# Refining a minibinder against a HepT-like protein

The target is a HepT-like domain-containing protein from Carboxydothermus, and the sequence here may cover just one domain. Its binding site spans several helices and an adjoining loop, mixing charged and aromatic side chains.

Target sequence: MTPRDIMIISARIKEELKNIKKLEDELIEKGYYSGQKNLKKILSGDSFIIRAVASILHDIYVCIENIFKIIAREFDGKVPASENWHKELLLQMALDIDGVRKRVISRELWEKLEELRGFRHVFRNVYGFNLNEEKILALLIKLPDTLRLFFAEIEEFIEFLQKSVADRE

Starting binder, 81 residues: MTLAEYFREGQRAVDAGDDDAIDALPDSVDPEAKLAQLERARRGEFDSEEDRRFFEDPKNRANLDIKIRILRADREAARRQ

Co-folded model of the target and the binder:
């Protein structure tokens, strides 16, 4: 893998980070990054707002997963292809792969993302009025910390990649 | 599978908490074909009378719009690969 390959991979990852930030900014602008008591007031009894928030949570995880697909394809040599590939891909990012790469995400971040992954799968098959408001509230309360950790760990991984290639030259 | 069956089976899997059943749904297997079918239904182009009746219910129509949005987001993300 060349330094140019790392630059291109990093640019692709950064584009998805920008997409995640745009989605986060929508939540901030709407006042959905607030305390639990206030969020309960905002979300209570309004199925349109609940659906909008759920859609944004879904889209955030899709972008996160795209980053993981880039890493799995370019460094690990394969993206999981089973029916459970979403779960397998996320787990793969938390593993050190001897002779290939260090883990991309910590165990702590993996646990937080498992909750969001699980929600995303359920949401794709929801019939609107069955959305679990309490689950969405819990995810939204945790989201600022989850994304802060995600951005930090992905940026650290990119820096590690860039340093590793520079040392080999 | 009709769209009515697809929505009913999805709801069943969700109610059961069955992640494997959710992952086996048709939009996991061929999401482009499912999206095309859903988009035709939103335009009023139904493959069956059952589906036409199903989407006369405003709740089911709202869910149709959400599902189209989800699959379009997935497609856009896939095209960025």
């Amino acid at each position: 893998m060349t330094p140019r390959d790392i630059m291109i991979i990093s640019a692709r990852i950064k584009e998805e980070l920008k997409n995640i930030k745009k989605l986060e900014d929508e939540l901030i602008e709407k006042g959905y990054y607030s305390g639990q008591k206030n969020l309960k007031k905002i979300l209570s009894g309004d199925s349109f707002i609940i659906r909008a928030v759920a859609s944004i949570l879904h889209d955030i995880y899709v972008c996160i997963e795209n980053i993981f697909k880039i890493i799995a394809r370019e460094f690990d040599g394969k993206v999981p292809a089973s029916e459970n590939w979403h779960k397998e891909l996320l787990l793969q990012m938390a593993l050190d792969i001897d002779g290939v790469r260090k883990r991309v995400i910590s165990r702590e971040l993996w646990e937080k993302l498992e909750e969001l992954r699980g929600f995303r799968h359920v949401f794709r098959n929801v019939y609107g009025f069955n959305l679990n408001e309490e689950k969405i509230l819990a995810l939204l309360i945790k989201l600022p910390d989850t994304l802060r950790l995600f951005f930090a760990e992905i940026e650290e991984f990119i820096e590690f990649l860039q340093k590793s290639v520079a040392d080999r030259e | 599978m009709t769209l009515a069956e697809y929505f009913r089976e999805g709801q069943r899997a969700v109610d059961a908490g069955d992640d494997d059943a959710i992952d086996a749904l048709p939009d996991s297997v061929d999401p482009e074909a499912k999206l095309a079918q859903l988009e035709r239904a939103r335009r009023g182009e139904f493959d069956s009378e059952e589906d036409r009746r199903f989407f006369e219910d405003p709740k089911n129509r709202a869910n149709l719009d959400i599902k189209i949005r989800i699959l379009r987001a997935d497609r856009e993300a896939a095209r960025r690969q």

The binder lays helix 5 across the site, from the target's Tyr127 loop past Arg120 and Arg124 to Glu16, while helices 1 and 2 meet the stretch around target Val122 and Tyr127. Every mutation is made in the binder, and each mutant is compared with the running best, initially the starting design. All structures and binding outcomes here are computational estimates, and none has been measured.

## Helix 3 and the face of helix 5

K34H replaces a helix 3 lysine that has no steady contact with the target. The mutant is predicted to bind much worse. It has no reliable docked arrangement, and the contacts do not explain why.

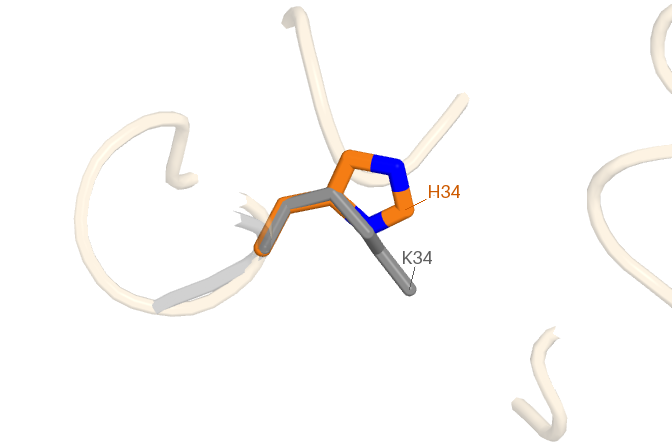
K34H overlaid on the earlier pose, with the old side chain gray and the new one orange; target residues, blue in these close-ups, are too distant to appear. In every panel, a dashed line is a polar contact in that particular model; some don't hold up in repeat predictions, and the text doesn't count them.

A77K lengthens a helix 5 alanine whose backbone hydrogen-bonds to target Asn66. The calculation strongly disfavors it, and the binder's placement becomes uncertain. A backbone bond needs no long side chain, and lysine probably crowds a spot where alanine fits.

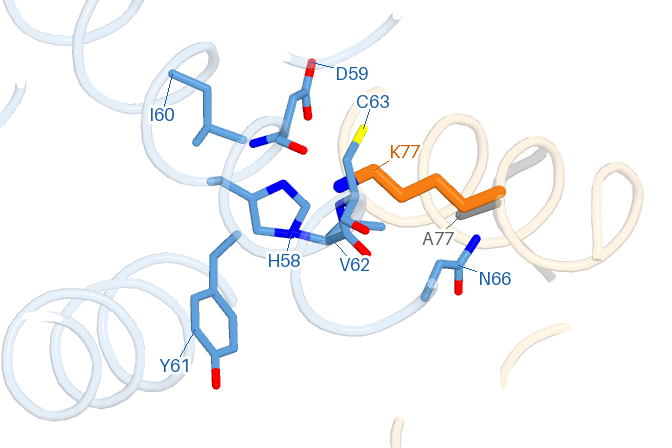
A77K overlaid on the earlier pose, near target His58, Asp59, Val62 and Asn66.

L71E and R80K come together. Binder Leu71 only grazes target Arg124, while binder Arg80 forms a salt bridge with target Glu16. The pair is predicted to impair binding and yields no dependable pose. Lysine keeps the charge but may bridge less well, and glutamate removes a nonpolar surface; either could be responsible.

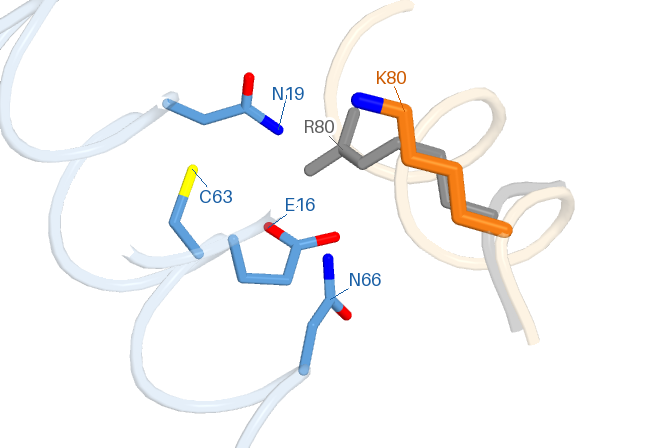
R80K beside target Glu16, Asn19, Cys63 and Asn66.

I66M alters an isoleucine that rests against target Arg51 and Phe123. This mutant is predicted to bind far worse, and the model cannot place it with confidence. Methionine is also hydrophobic, so the spot may depend on isoleucine's compact, branched shape.

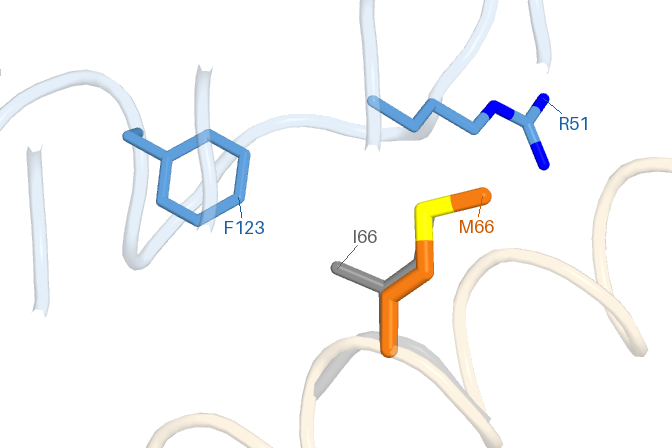
I66M overlaid on the earlier pose, with target Arg51 and Phe123.

## Helices 1 and 2 and the edges of helix 5

Y6F removes the hydroxyl from a helix 1 tyrosine that brushes target Tyr127. The mutation is predicted to impair binding. No trustworthy pose emerges, and so faint an original contact offers little explanation.

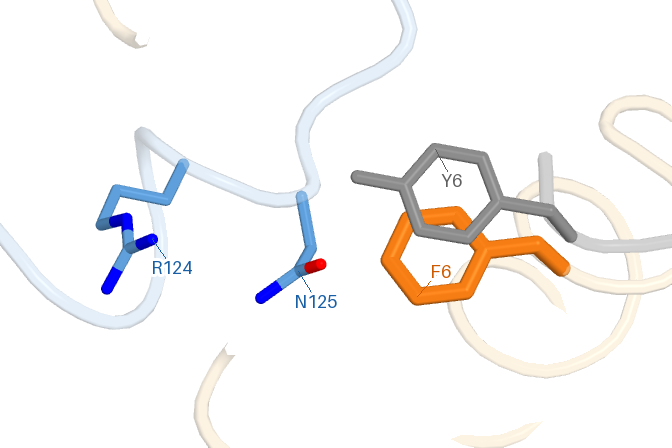
Y6F overlaid on the earlier pose, near target Arg124 and Asn125.

G10R and D23E enlarge two residues with only marginal contacts: binder Gly10 with target Asn125, and binder Asp23 with target Glu83, Asn84 and His121. The calculation strongly disfavors the combination and leaves its docking unresolved. Arginine might not fit in a glycine's space, but the two effects cannot be separated.

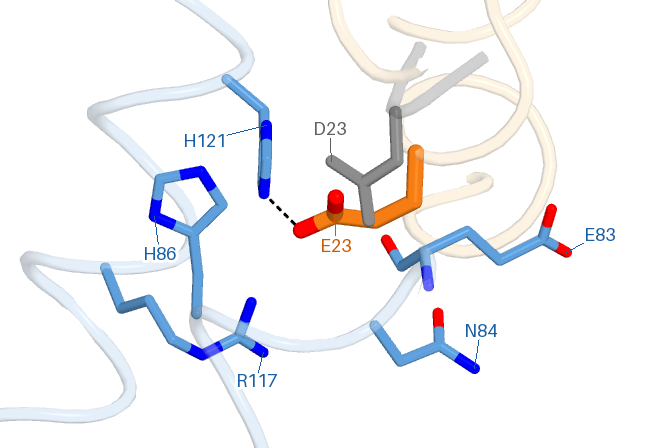
D23E among target Glu83, Asn84, His86, Arg117 and His121.

The next mutant pairs Y6F with A62H. Binder Tyr6 lightly touches target Tyr127, as binder Ala62 does target Arg51. It is predicted to bind much worse, with no secure pose. The drop exceeds that of Y6F alone, suggesting that histidine adds a penalty, perhaps through its bulk.

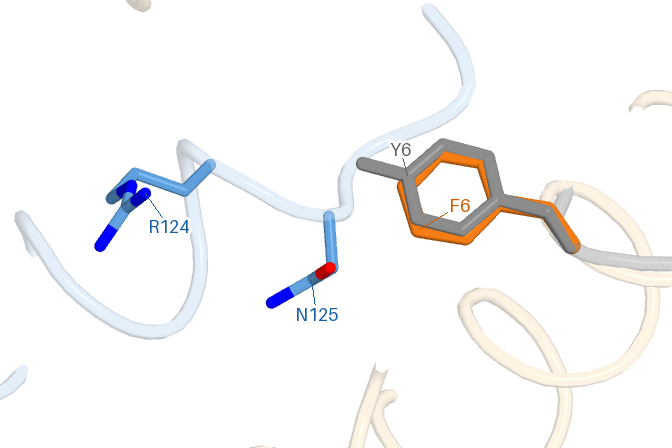
Y6F from the double mutant, overlaid on the earlier pose near target Arg124 and Asn125.

R80L puts leucine in place of the arginine paired with target Glu16. It is predicted to impair binding severely, and the complex is poorly defined. Leucine cannot form a salt bridge, which likely accounts for the loss.

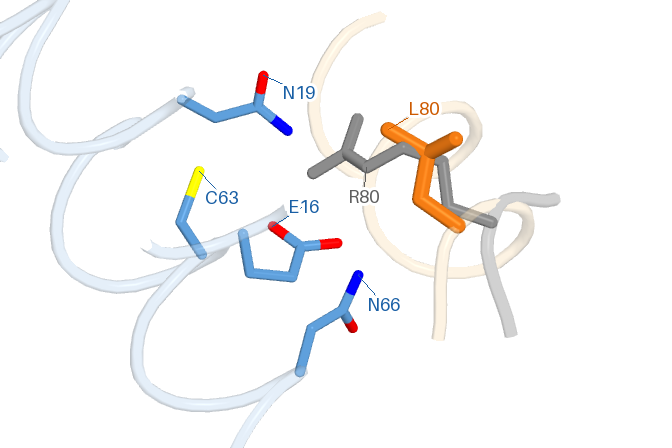
R80L overlaid on the earlier pose, with target Glu16, Asn19, Cys63 and Asn66.

## The start of helix 5 and the target's loop

K59I changes a lysine that lies against target Phe129. The calculation disfavors it and finds no convincing pose. Lysine's long, flexible stem may reach the aromatic ring in a way that branched isoleucine cannot.

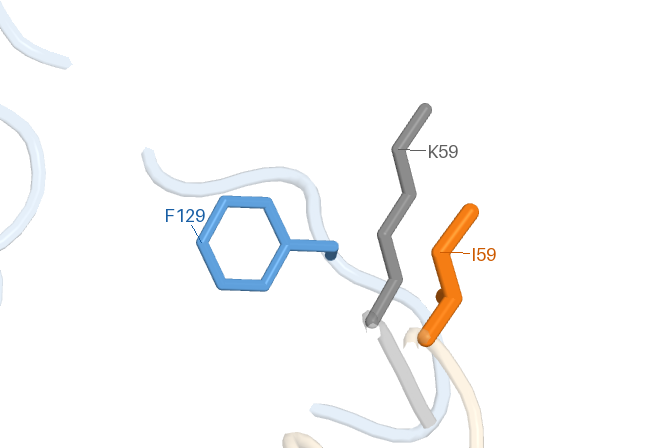
K59I next to target Phe129.

N60D adds a negative charge at an asparagine with no steady target contact. The mutant is predicted to bind better and becomes the running best. Asp60 makes no steady contact either, and binder Leu25 loses its packing on target Asn125, so the contacts do not explain the gain. Aspartate might stabilize the beginning of the helix or complement the site's arginines from a distance.

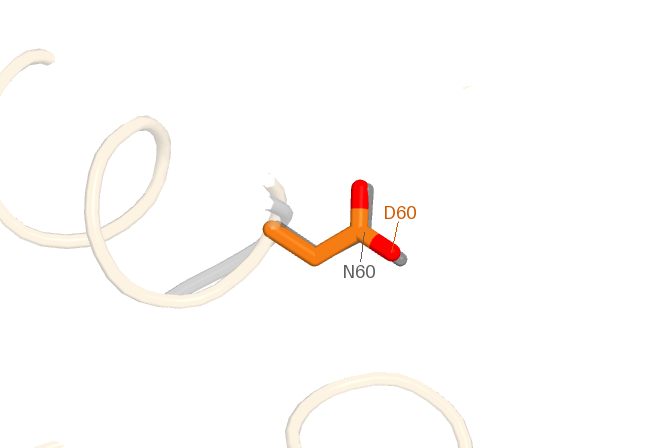
N60D, with no target residue near enough to be drawn.

With Asp60 carried forward, N63Y replaces an asparagine that packs on target Tyr127 and hydrogen-bonds to the backbone of target Gly128. This is predicted to impair binding greatly, leaving the pose in doubt. A large ring may be hard to accommodate so close to the loop.

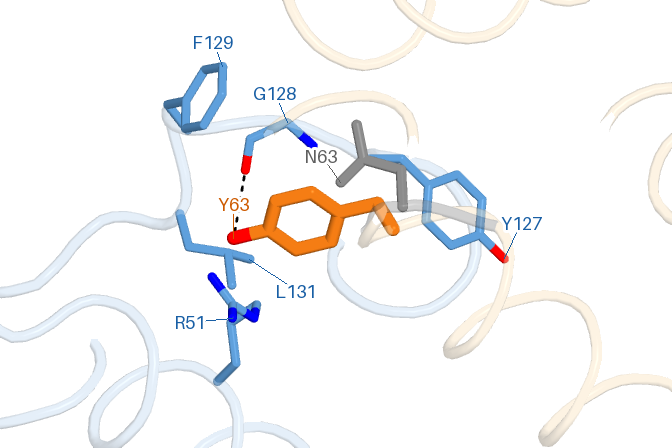
N63Y with target Arg51, Tyr127, Gly128 and Phe129.

K59E reverses the charge of the lysine resting on target Phe129. The mutant is predicted to bind far worse and cannot be docked reliably. Like isoleucine, glutamate may lack the reach to reproduce lysine's packing.

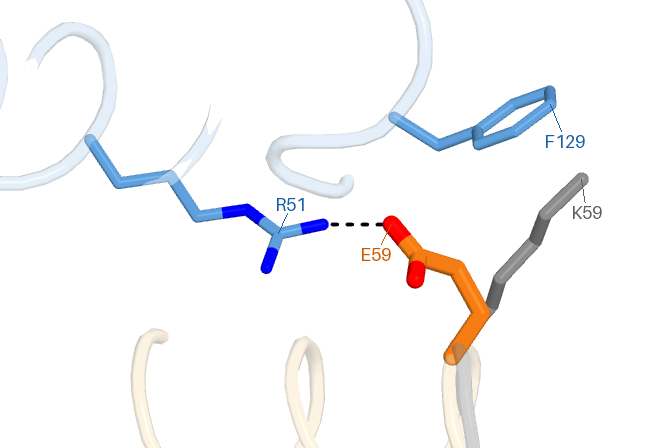
K59E near target Arg51 and Phe129.

N63K tries a long, positive side chain in place of the asparagine that meets target Tyr127 and the Gly128 backbone. The calculation strongly disfavors it, and no clear binding mode results. As with tyrosine, a plausible reading is that this position suits a short polar group.

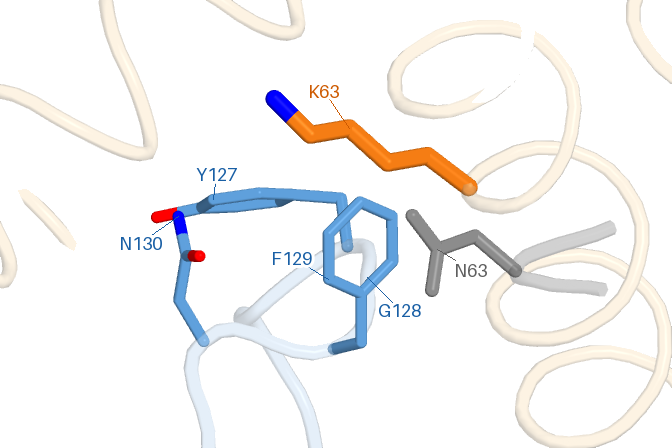
N63K beside target Tyr127, Gly128, Phe129 and Asn130.

## Helix 5 along the target's arginines and loop

D74E adds one methylene to an aspartate that forms salt bridges with target Arg120 and Arg124. The mutant is predicted to bind much better and takes over as the running best. Glu74 keeps those bridges and also packs against target His58 and Arg124. Elsewhere, binder Asp27 gains a bond from its backbone to target Arg124 and packs on target Tyr127, while binder Lys67 bonds to the backbone of target Val126. The extra length probably lets the charges pair while the side chain lies snugly against the surface.

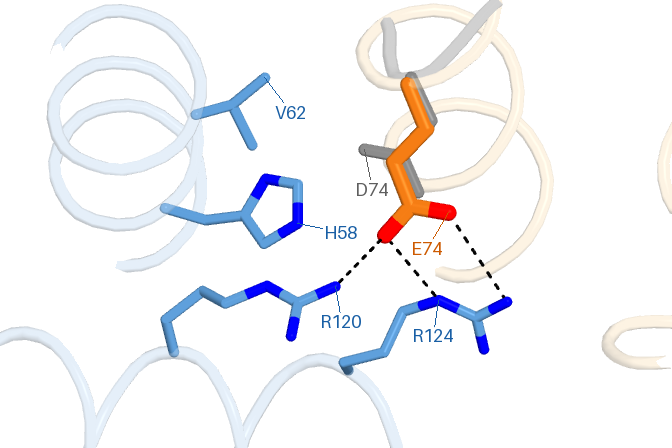
D74E with target His58, Val62, Arg120 and Arg124.

N63Y is now made in the design carrying Asp60 and Glu74, where binder Asn63 hydrogen-bonds to the backbone of target Tyr127. It is predicted to bind worse. Tyr63 packs along target Val126, Tyr127 and Gly128 and bonds to the Val126 backbone, while binder Lys67 loses its own bond there. Binder Gln11 and Arg69 gain contacts with target Tyr127 and Ser55, respectively. The ring may displace better interactions than it supplies: added contact does not guarantee a better design.

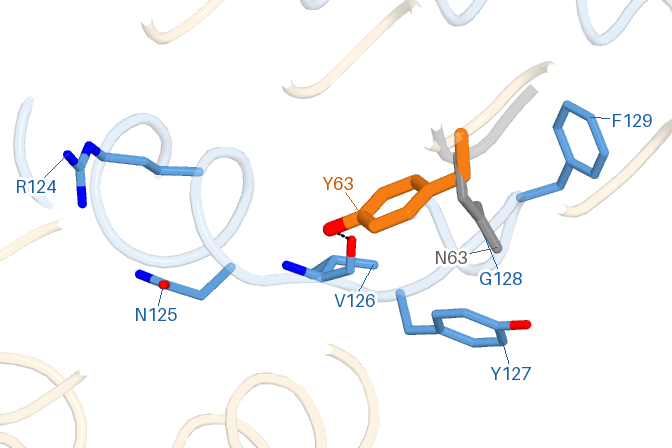
N63Y against the target stretch from Arg124 to Phe129.

## Helices 1, 3 and 5 around the loop

Y6F and K34H are combined in the running best, where binder Tyr6 packs on target Tyr127 and binder Lys34 has no steady contact. The pair is favored by the calculation, and both mutations are carried forward. The pose shifts: Phe6 packs on target Asn125, and His34 just brushes target Arg124. Binder Phe7 gains packing on target Asn125 and Val126, binder Val14 moves from target Asn125 and Tyr127 to Val122, and binder Gln11 loses its bond to the target Gly128 backbone.

Helix 1 seems to find a better seat, though neither mutation can take the credit alone. Each was disfavored singly in the starting design, so their value apparently depends on each other, on Asp60 and Glu74, or on both.

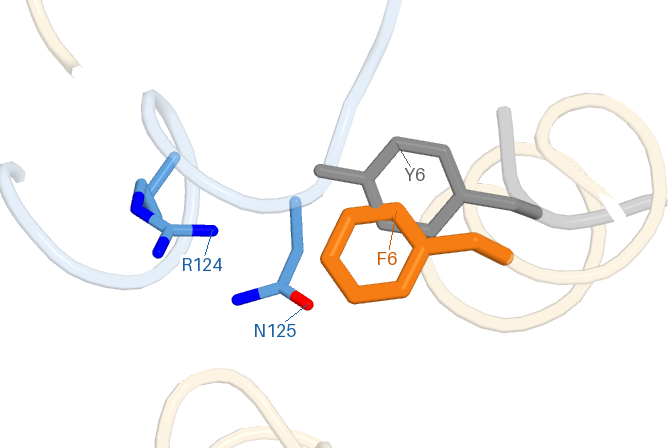
Y6F near target Asn125 and Arg124, with the old binder overlaid on the new pose.

F6E swaps the ring lying on target Asn125 for a carboxylate. It is predicted to impair binding. Glu6 has no steady contact, binder Phe7 leaves target Asn125 and Val126, and binder Phe54 leaves target Tyr127. New contacts from binder Gln11, Val14 and Asp23 evidently do not compensate. The ring at position 6 probably helps hold the other aromatic side chains against the loop.

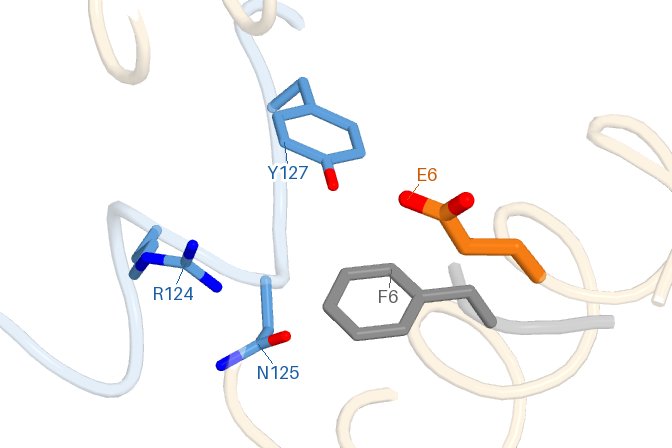
F6E with target Arg124, Asn125 and Tyr127.

D60N and N63Q restore one asparagine and lengthen another. In the running best, binder Asp60 and Asn63 both pack on target Tyr127, and Asp60 also bonds to it through its own backbone. The mutant is predicted to bind much worse. Asn60 has no steady contact, while Gln63 packs on target Tyr127 and Gly128 and bonds to the Gly128 backbone. Binder Phe7 loses target Asn125 and Val126, and binder Val14 loses target Val122. Either mutation could be unseating helix 1, since earlier mutants favor both aspartate at 60 and the short asparagine at 63.

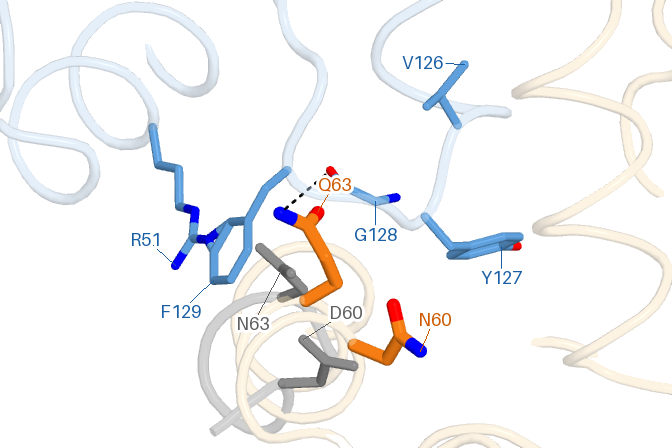
N63Q and D60N near target Arg51, Val126, Tyr127, Gly128 and Phe129.

## What the predictions favor at this site

The overall best design carries Y6F, K34H, N60D and D74E. It has a confidently modelled interface and is predicted to bind much better than the starting design.

Final binder: MTLAEFFREGQRAVDAGDDDAIDALPDSVDPEAHLAQLERARRGEFDSEEDRRFFEDPKDRANLDIKIRILRAEREAARRQ

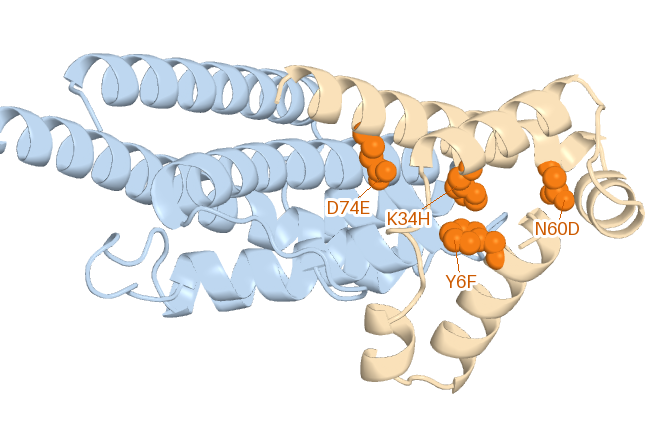
The final complex, with the target pale blue, the binder pale orange and the side chains that differ from the start as orange spheres.

The predictions favor a helix 5 that matches the target's charges with side chains of suitable length. Binder Glu74 reaches target Arg120 and Arg124, and binder Arg80 pairs with target Glu16. Between the charged groups, branched Ile66 suits target Arg51 and Phe123. The modelled complex also relies on binder Ile70 against target His58, Phe123 and Arg124, and binder Arg69 paired with target Asp59, although neither was varied.

At the loop, the calculation favors surrounding target Tyr127 with binder Phe7, Phe54, Phe55, Asp60, Asn63, Leu64 and Lys67. Position 60 does better with aspartate, 63 with its short amide, and 59 with lysine. Phenylalanine at 6, against target Asn125, is favored only in the company of His34, Asp60 and Glu74.

The predictions argue against larger side chains at binder positions 63 and 77, and probably 62, as well as methionine at 66, glutamate at 6, and leucine in place of the salt-bridging arginine at 80.